Edits to a minibinder against a phage WhiB-like protein

The target was a WhiB-like iron-sulfur binding domain containing protein from an uncultured Caudovirales phage.

Target sequence: MTLRQIERKYIELQEAIRNNDGVQCAELPSVFFPNDEPDPESRQVMVDVAKQICNDCPVKLRCFDYALSAGMHGIWGGTTYEERQKLKASS

Starting binder sequence: SREEREILREFREIRREVRRRFRSGEISSRSFQIFLLELRLGMEELAEGNLKKARAYIRVMRKNLQ

Every structure and binding outcome described here was computed rather than measured.

Trial 1 made the edits S31A/M61I. Binder Ser31 had only grazed target Glu27 and Leu28, and binder Met61 had no lasting contact. The variant's predicted binding was far stronger than the starting design's, so it became the running best. The new Ala31 still grazed target Glu27, Ile61 found no partner, and two hydrogen bonds disappeared elsewhere. These contacts did not explain the gain, though alanine may have steadied the binder's second helix.

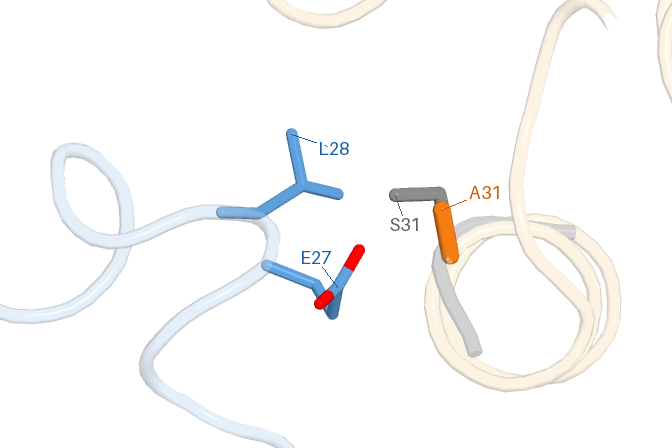
S31A beside target Glu27 and Leu28, with the old side chain gray, the new one orange and target residues blue. These views use one predicted model apiece and draw its polar contacts as dashes; the text goes by what most predictions agree on, which may be fewer bonds.

Trial 2 tried A31Y/I34L. Binder Ala31 had brushed target Glu27, while binder Ile34 had rested against target Gln24, Leu28 and Ile53. This binder was predicted to underperform the running best by a wide margin. The tyrosine hydrogen-bonded to the backbone of target Glu27 and met Leu28, but the leucine kept only Leu28. A bulky ring or differently branched side chain may have disturbed the fit.

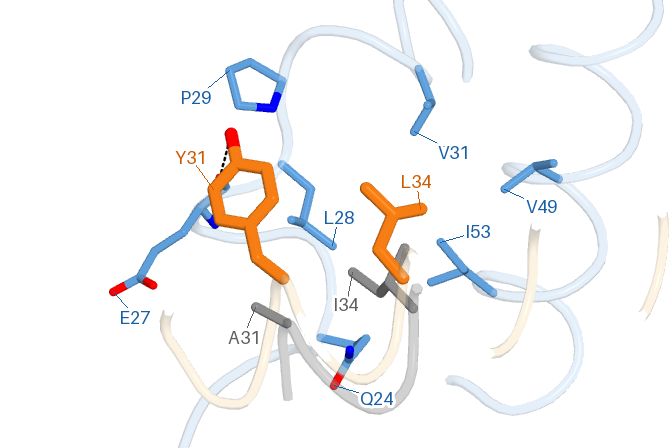
A31Y/I34L with target Gln24, Glu27, Leu28 and Ile53.

Trial 3 made I34V alone, shortening the side chain that lay against target Gln24, Leu28 and Ile53. Predicted affinity fell relative to the running best. Valine kept all three partners and two hydrogen bonds returned elsewhere, so the contacts offered no clear reason for the decline.

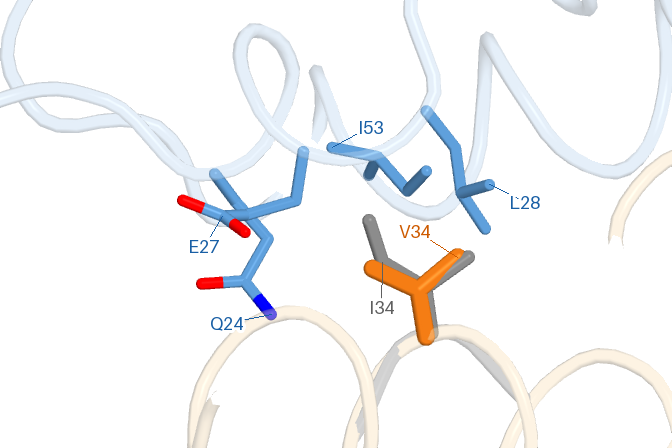
I34V with target Gln24, Glu27, Leu28 and Ile53.

Trial 4 introduced L37E/L41Q. Binder Leu37 had touched Gln52 and Ile53 on a target helix, and binder Leu41 had touched Val49 on the same helix. Modelled binding deteriorated sharply against the running best. The glutamate held no stable contact, the glutamine hydrogen-bonded to target Gln52, and binder Arg30 and Ile34 lost their packing against target Gln24. One hydrogen bond probably could not repay the loss of nonpolar packing.

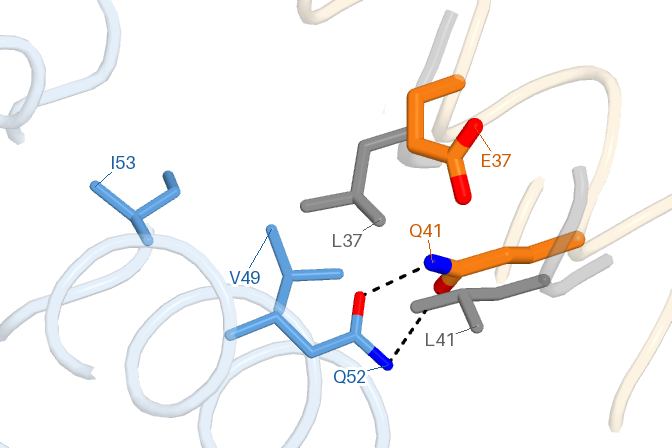
L37E/L41Q with target Val49, Gln52 and Ile53.

Trial 5 combined A31Q/L41Q, replacing the alanine near target Glu27 and the leucine on target Val49. The variant's computed binding was much weaker than that of the running best. Binder Gln31 settled against target Glu27, but Gln41 only skimmed target Asp48, Val49 and Gln52, and binder Tyr57 lost target Val49. Poorer cover of that valine was a plausible cause, although neither edit was tested alone.

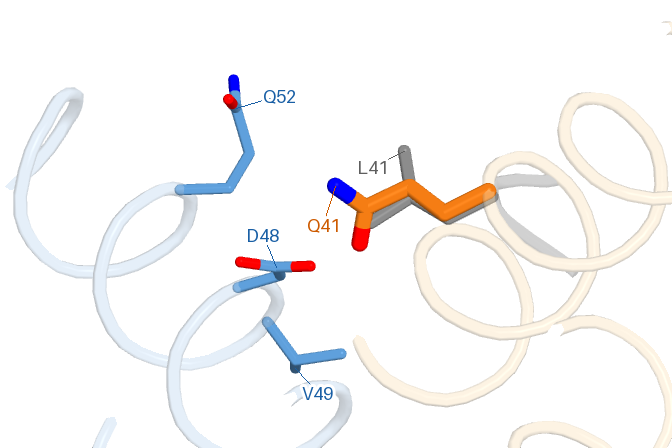
L41Q with target Asp48, Val49 and Gln52.

Trial 6 isolated L37E, at the leucine that lay against target Gln52 and Ile53. The binder carrying it was predicted to fall far short of the running best. No reliable pose emerged, so its contacts could not be read. This edit alone sufficed for a large loss, probably because a charged group is costly to bury against isoleucine.

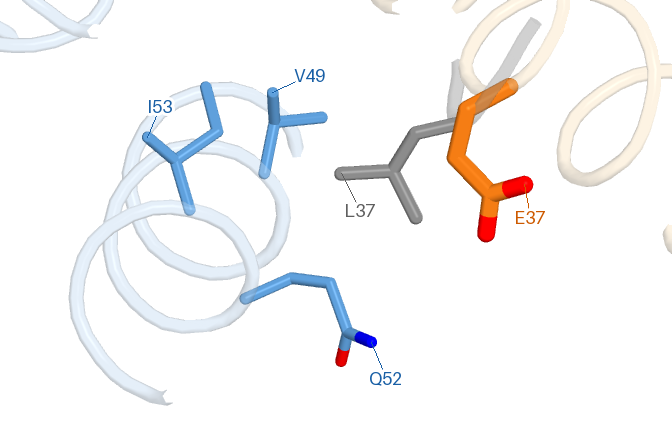
L37E with target Val49, Gln52 and Ile53.

Trial 7 tested S28V/E38R. Ser28, in a binder loop, had hydrogen-bonded to target Glu27, and binder Glu38 had leaned on target Val49. Expected affinity dropped below that of the running best. The new valine made no steady contact, the arginine stayed on target Val49, and binder Arg30 lost its hydrogen bond to the backbone of target Asp21. Removing the serine hydroxyl may have loosened this end of the interface, while arginine still left a charge beside a nonpolar residue.

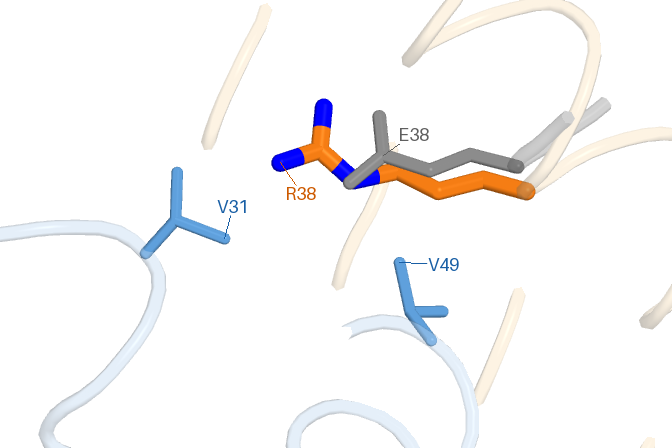
E38R with target Val31 and Val49.

Trial 8 made V60Q/K63R in the binder's third helix. Val60 had sat against target Ser42, Val45 and Met46, and binder Lys63 had formed a salt bridge with target Glu37. Relative to the running best, predicted binding worsened greatly. Arginine preserved the bridge, whereas glutamine touched target Val31 and Val45 and gave up Ser42 and Met46. The likelier cause was the longer, polar side chain in a spot that had suited a compact, nonpolar one.

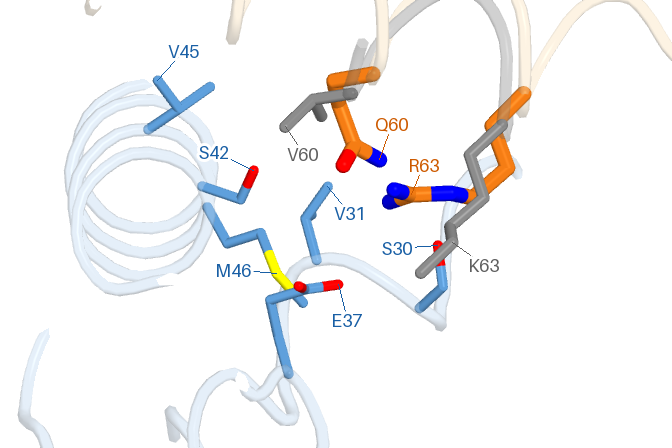
V60Q/K63R with target Val31, Glu37, Ser42, Val45 and Met46.

Trial 9 introduced L41M/N64Q. Binder Leu41 had contacted target Val49, and binder Asn64 had contacted target Leu28. This variant's modelled binding was stronger than that of the running best, and both edits were carried forward. Methionine spread across target Asp48, Val49 and Gln52, while glutamine stayed on target Leu28. Methionine's flexible, nonpolar reach may have helped, but the two contributions were not separated.

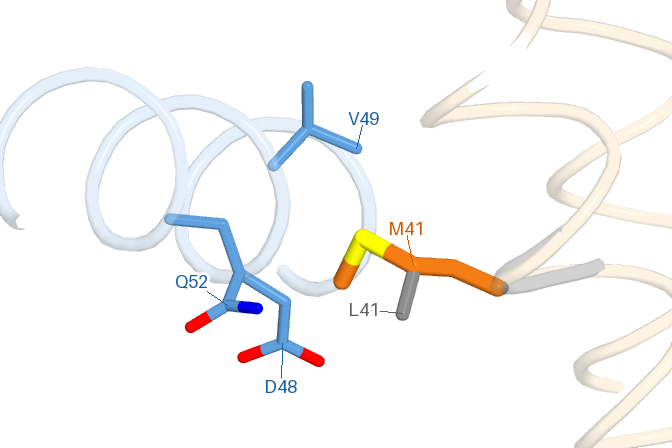
L41M with target Asp48, Val49 and Gln52.

Trial 10 made E38M, at the glutamate resting on target Val49. This binder was predicted to outperform the running best and took its place. Methionine kept the same partner, and binder Gln64 gained a hydrogen bond to target Ser30 and packing against target Val31. An uncharged side chain probably suited the valine better, since it sheds water more readily than glutamate or arginine.

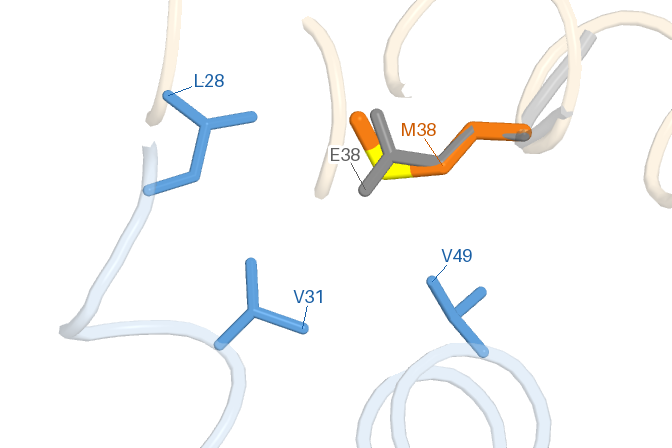
E38M with target Leu28, Val31 and Val49.

Trial 11 tried K52S, where the binder's lysine had lain against target Glu41. Computed affinity stayed about level with the running best, and the edit was not kept. Serine hydrogen-bonded to the same glutamate, as did the backbone of binder Lys53. The new bonds apparently made up for the lost packing.

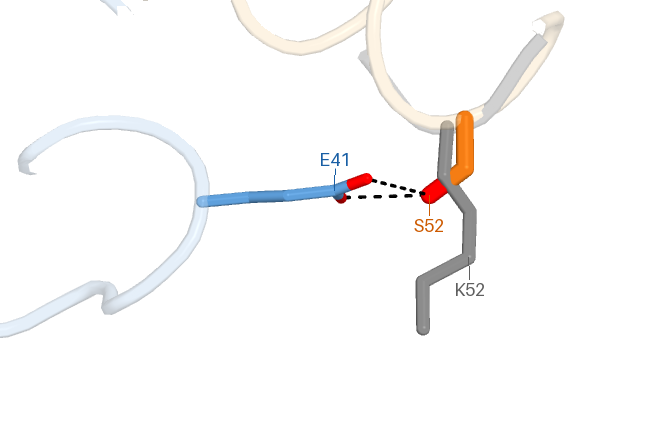
K52S with target Glu41.

Trial 12 paired L37K/Q64M. Binder Leu37 had touched target Gln52 and Ile53, while binder Gln64 had touched target Leu28 and Val31 and hydrogen-bonded to Ser30. Predicted binding deteriorated relative to the running best. Lysine kept target Ile53 and formed a salt bridge with Asp56 but lost Gln52. Methionine met all three of the glutamine's partners without the hydrogen bond. The added bridge seemingly did not offset these losses.

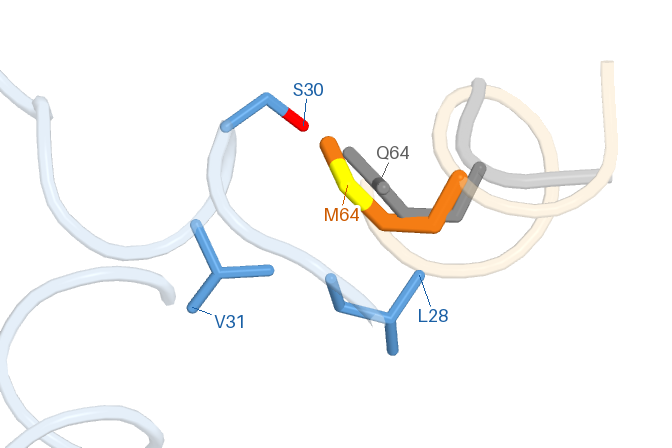
Q64M with target Leu28, Ser30 and Val31.

Trial 13 tested L37A/Y57W, replacing the leucine on target Gln52 and Ile53 and the tyrosine on target Val45 and Val49. The variant's expected binding was far weaker than that of the running best. Tryptophan retained both valines, but alanine made no lasting contact. Binder Ile34 also lost target Ile53, and binder Met41 lost target Val49. Alanine was probably too short to reach the target helix, though the larger ring may have contributed.

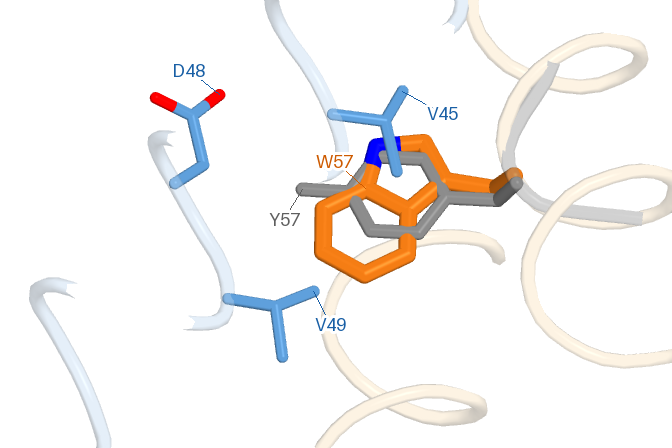
Y57W with target Val45, Asp48 and Val49.

Trial 14 made Y57F, removing the hydroxyl from the ring that covered target Val45 and Val49. This binder was predicted to roughly match the running best, which was retained. Phenylalanine covered the same two valines, suggesting that the ring supplied the useful contact and the hydroxyl added little.

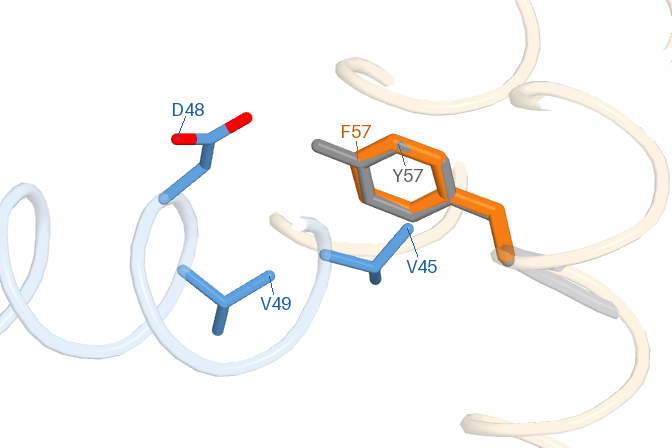
Y57F with target Val45, Asp48 and Val49.

Trial 15 introduced F35K/R59Q. Binder Phe35 had rested on target Leu28, and binder Arg59 had formed a salt bridge with target Asp39. Modelled affinity fell relative to the running best. The lysine found no stable partner and the glutamine merely brushed target Ser42, while binder Ile34 and Leu37 both lost target Ile53. Losing the ring, the bridge or both could have accounted for the drop.

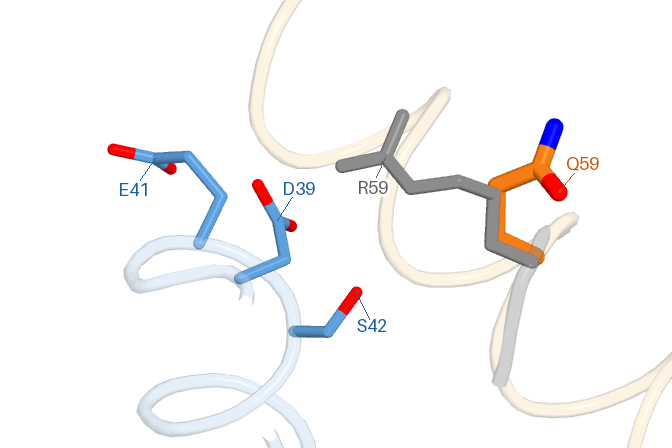
R59Q with target Asp39, Glu41 and Ser42.

Trial 16 tried F35Y, adding a hydroxyl to the ring on target Leu28. Predicted binding remained essentially unchanged, and the running best stood. Tyrosine held the same contact, and binder Arg30 gained packing against target Gln24. Either aromatic side chain seemed able to cover the leucine.

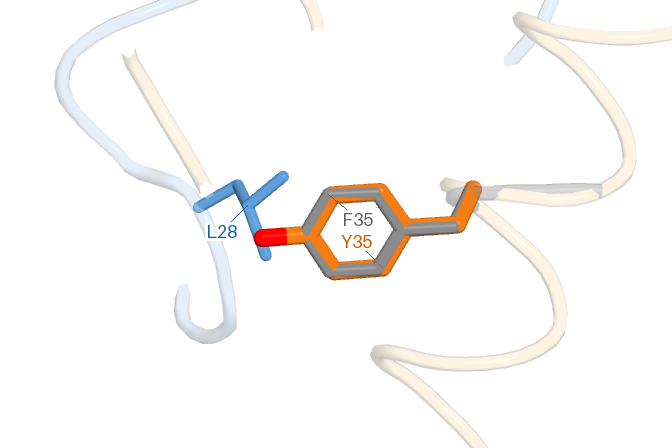
F35Y with target Leu28.

Trial 17 combined R30S/I34A. Binder Arg30 had hydrogen-bonded to the backbone of target Asp21 and lain against Glu27, while binder Ile34 had touched target Gln24, Leu28 and Ile53. The variant's computed binding was about on par with the running best, and it was not adopted. Serine kept target Glu27 and hydrogen-bonded through its own backbone to Gln24, and alanine kept target Gln24 and Leu28. Binder Ala31 and Met38 gained packing on target Glu27 and Leu28, respectively. Two small residues together may have let the helix settle differently, a compensation that I34V alone had not shown.

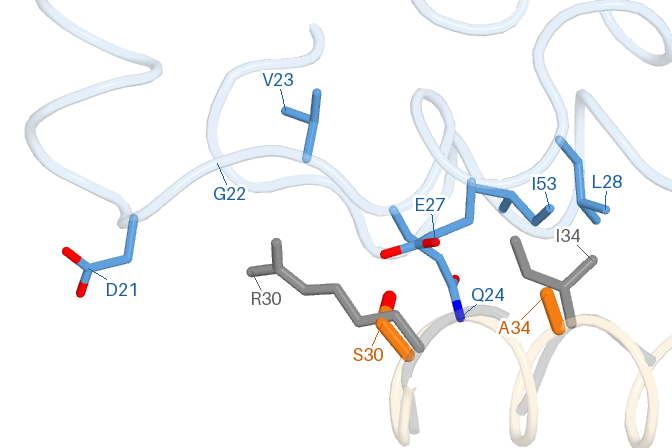
R30S/I34A with target Asp21, Gln24, Glu27, Leu28 and Ile53.

Trial 18 tested R30N/A31Y, replacing the arginine that had reached target Asp21 and Glu27 and the alanine that had grazed Glu27. This binder was predicted to underperform the running best. Asparagine touched target Gln24, and tyrosine touched target Glu27 and Pro29. Meanwhile binder Phe35 lost target Leu28, and binder Gln64 lost target Val31. Bulk at binder position 31 may have displaced neighbouring contacts, though it was never tested alone.

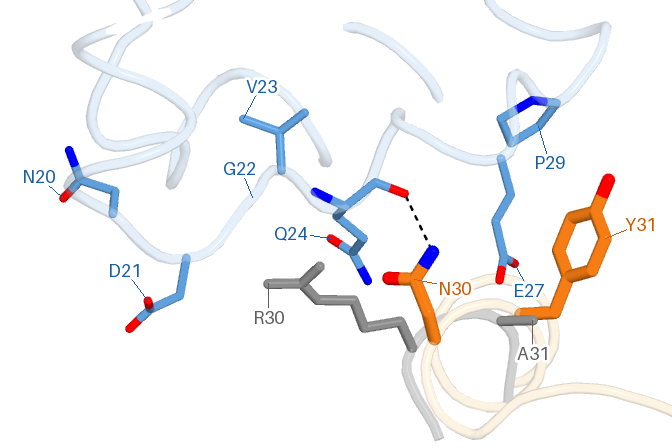
R30N/A31Y with target Asp21, Gln24, Glu27 and Pro29.

The best design overall came from trial 10 and carried S31A/E38M/L41M/M61I/N64Q. It was predicted to bind far better than the starting design, and its interface was modelled with confidence.

Final binder sequence: SREEREILREFREIRREVRRRFRSGEISSRAFQIFLLMLRMGMEELAEGNLKKARAYIRVIRKQLQ

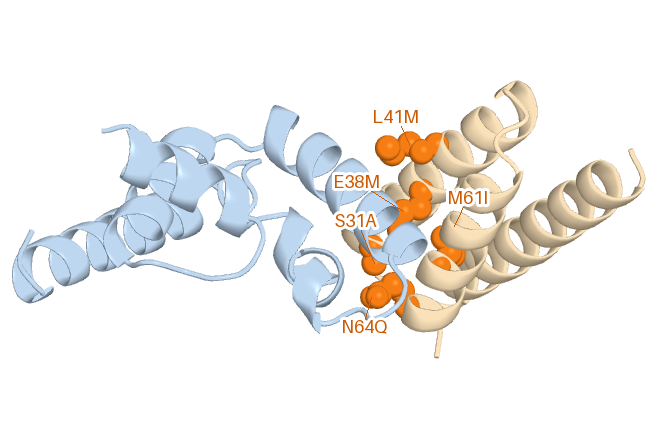
The final complex, with the target pale blue, the binder pale orange and the side chains that differ from the start as orange spheres.

Taken together, the predictions favored nonpolar cover over target Leu28, Val45, Val49 and Ile53. On the binder's second helix, single edits supported leucine over glutamate at 37, methionine over glutamate at 38, and isoleucine over valine at 34, although Ala34 was tolerated alongside Ser30. Phenylalanine and tyrosine served about equally at binder positions 35 and 57. Paired edits pointed less firmly to a small residue at binder position 31, methionine at 41, a compact nonpolar residue at 60 and glutamine at 64.

Around that core, the favored design kept polar links from binder Ser28, Lys53, Arg59 and Lys63 to target Glu27, Asp48, Asp39 and Glu37, respectively, while binder position 52 accepted lysine or serine. The predictions most clearly disfavored glutamate at binder position 37. In combination with other edits, they also disfavored lysine or alanine there, bulk at 31, lysine at 35, arginine at 38, and glutamine at 41 or 60. A new hydrogen bond or salt bridge generally did not rescue predicted binding when nonpolar packing in the core was lost.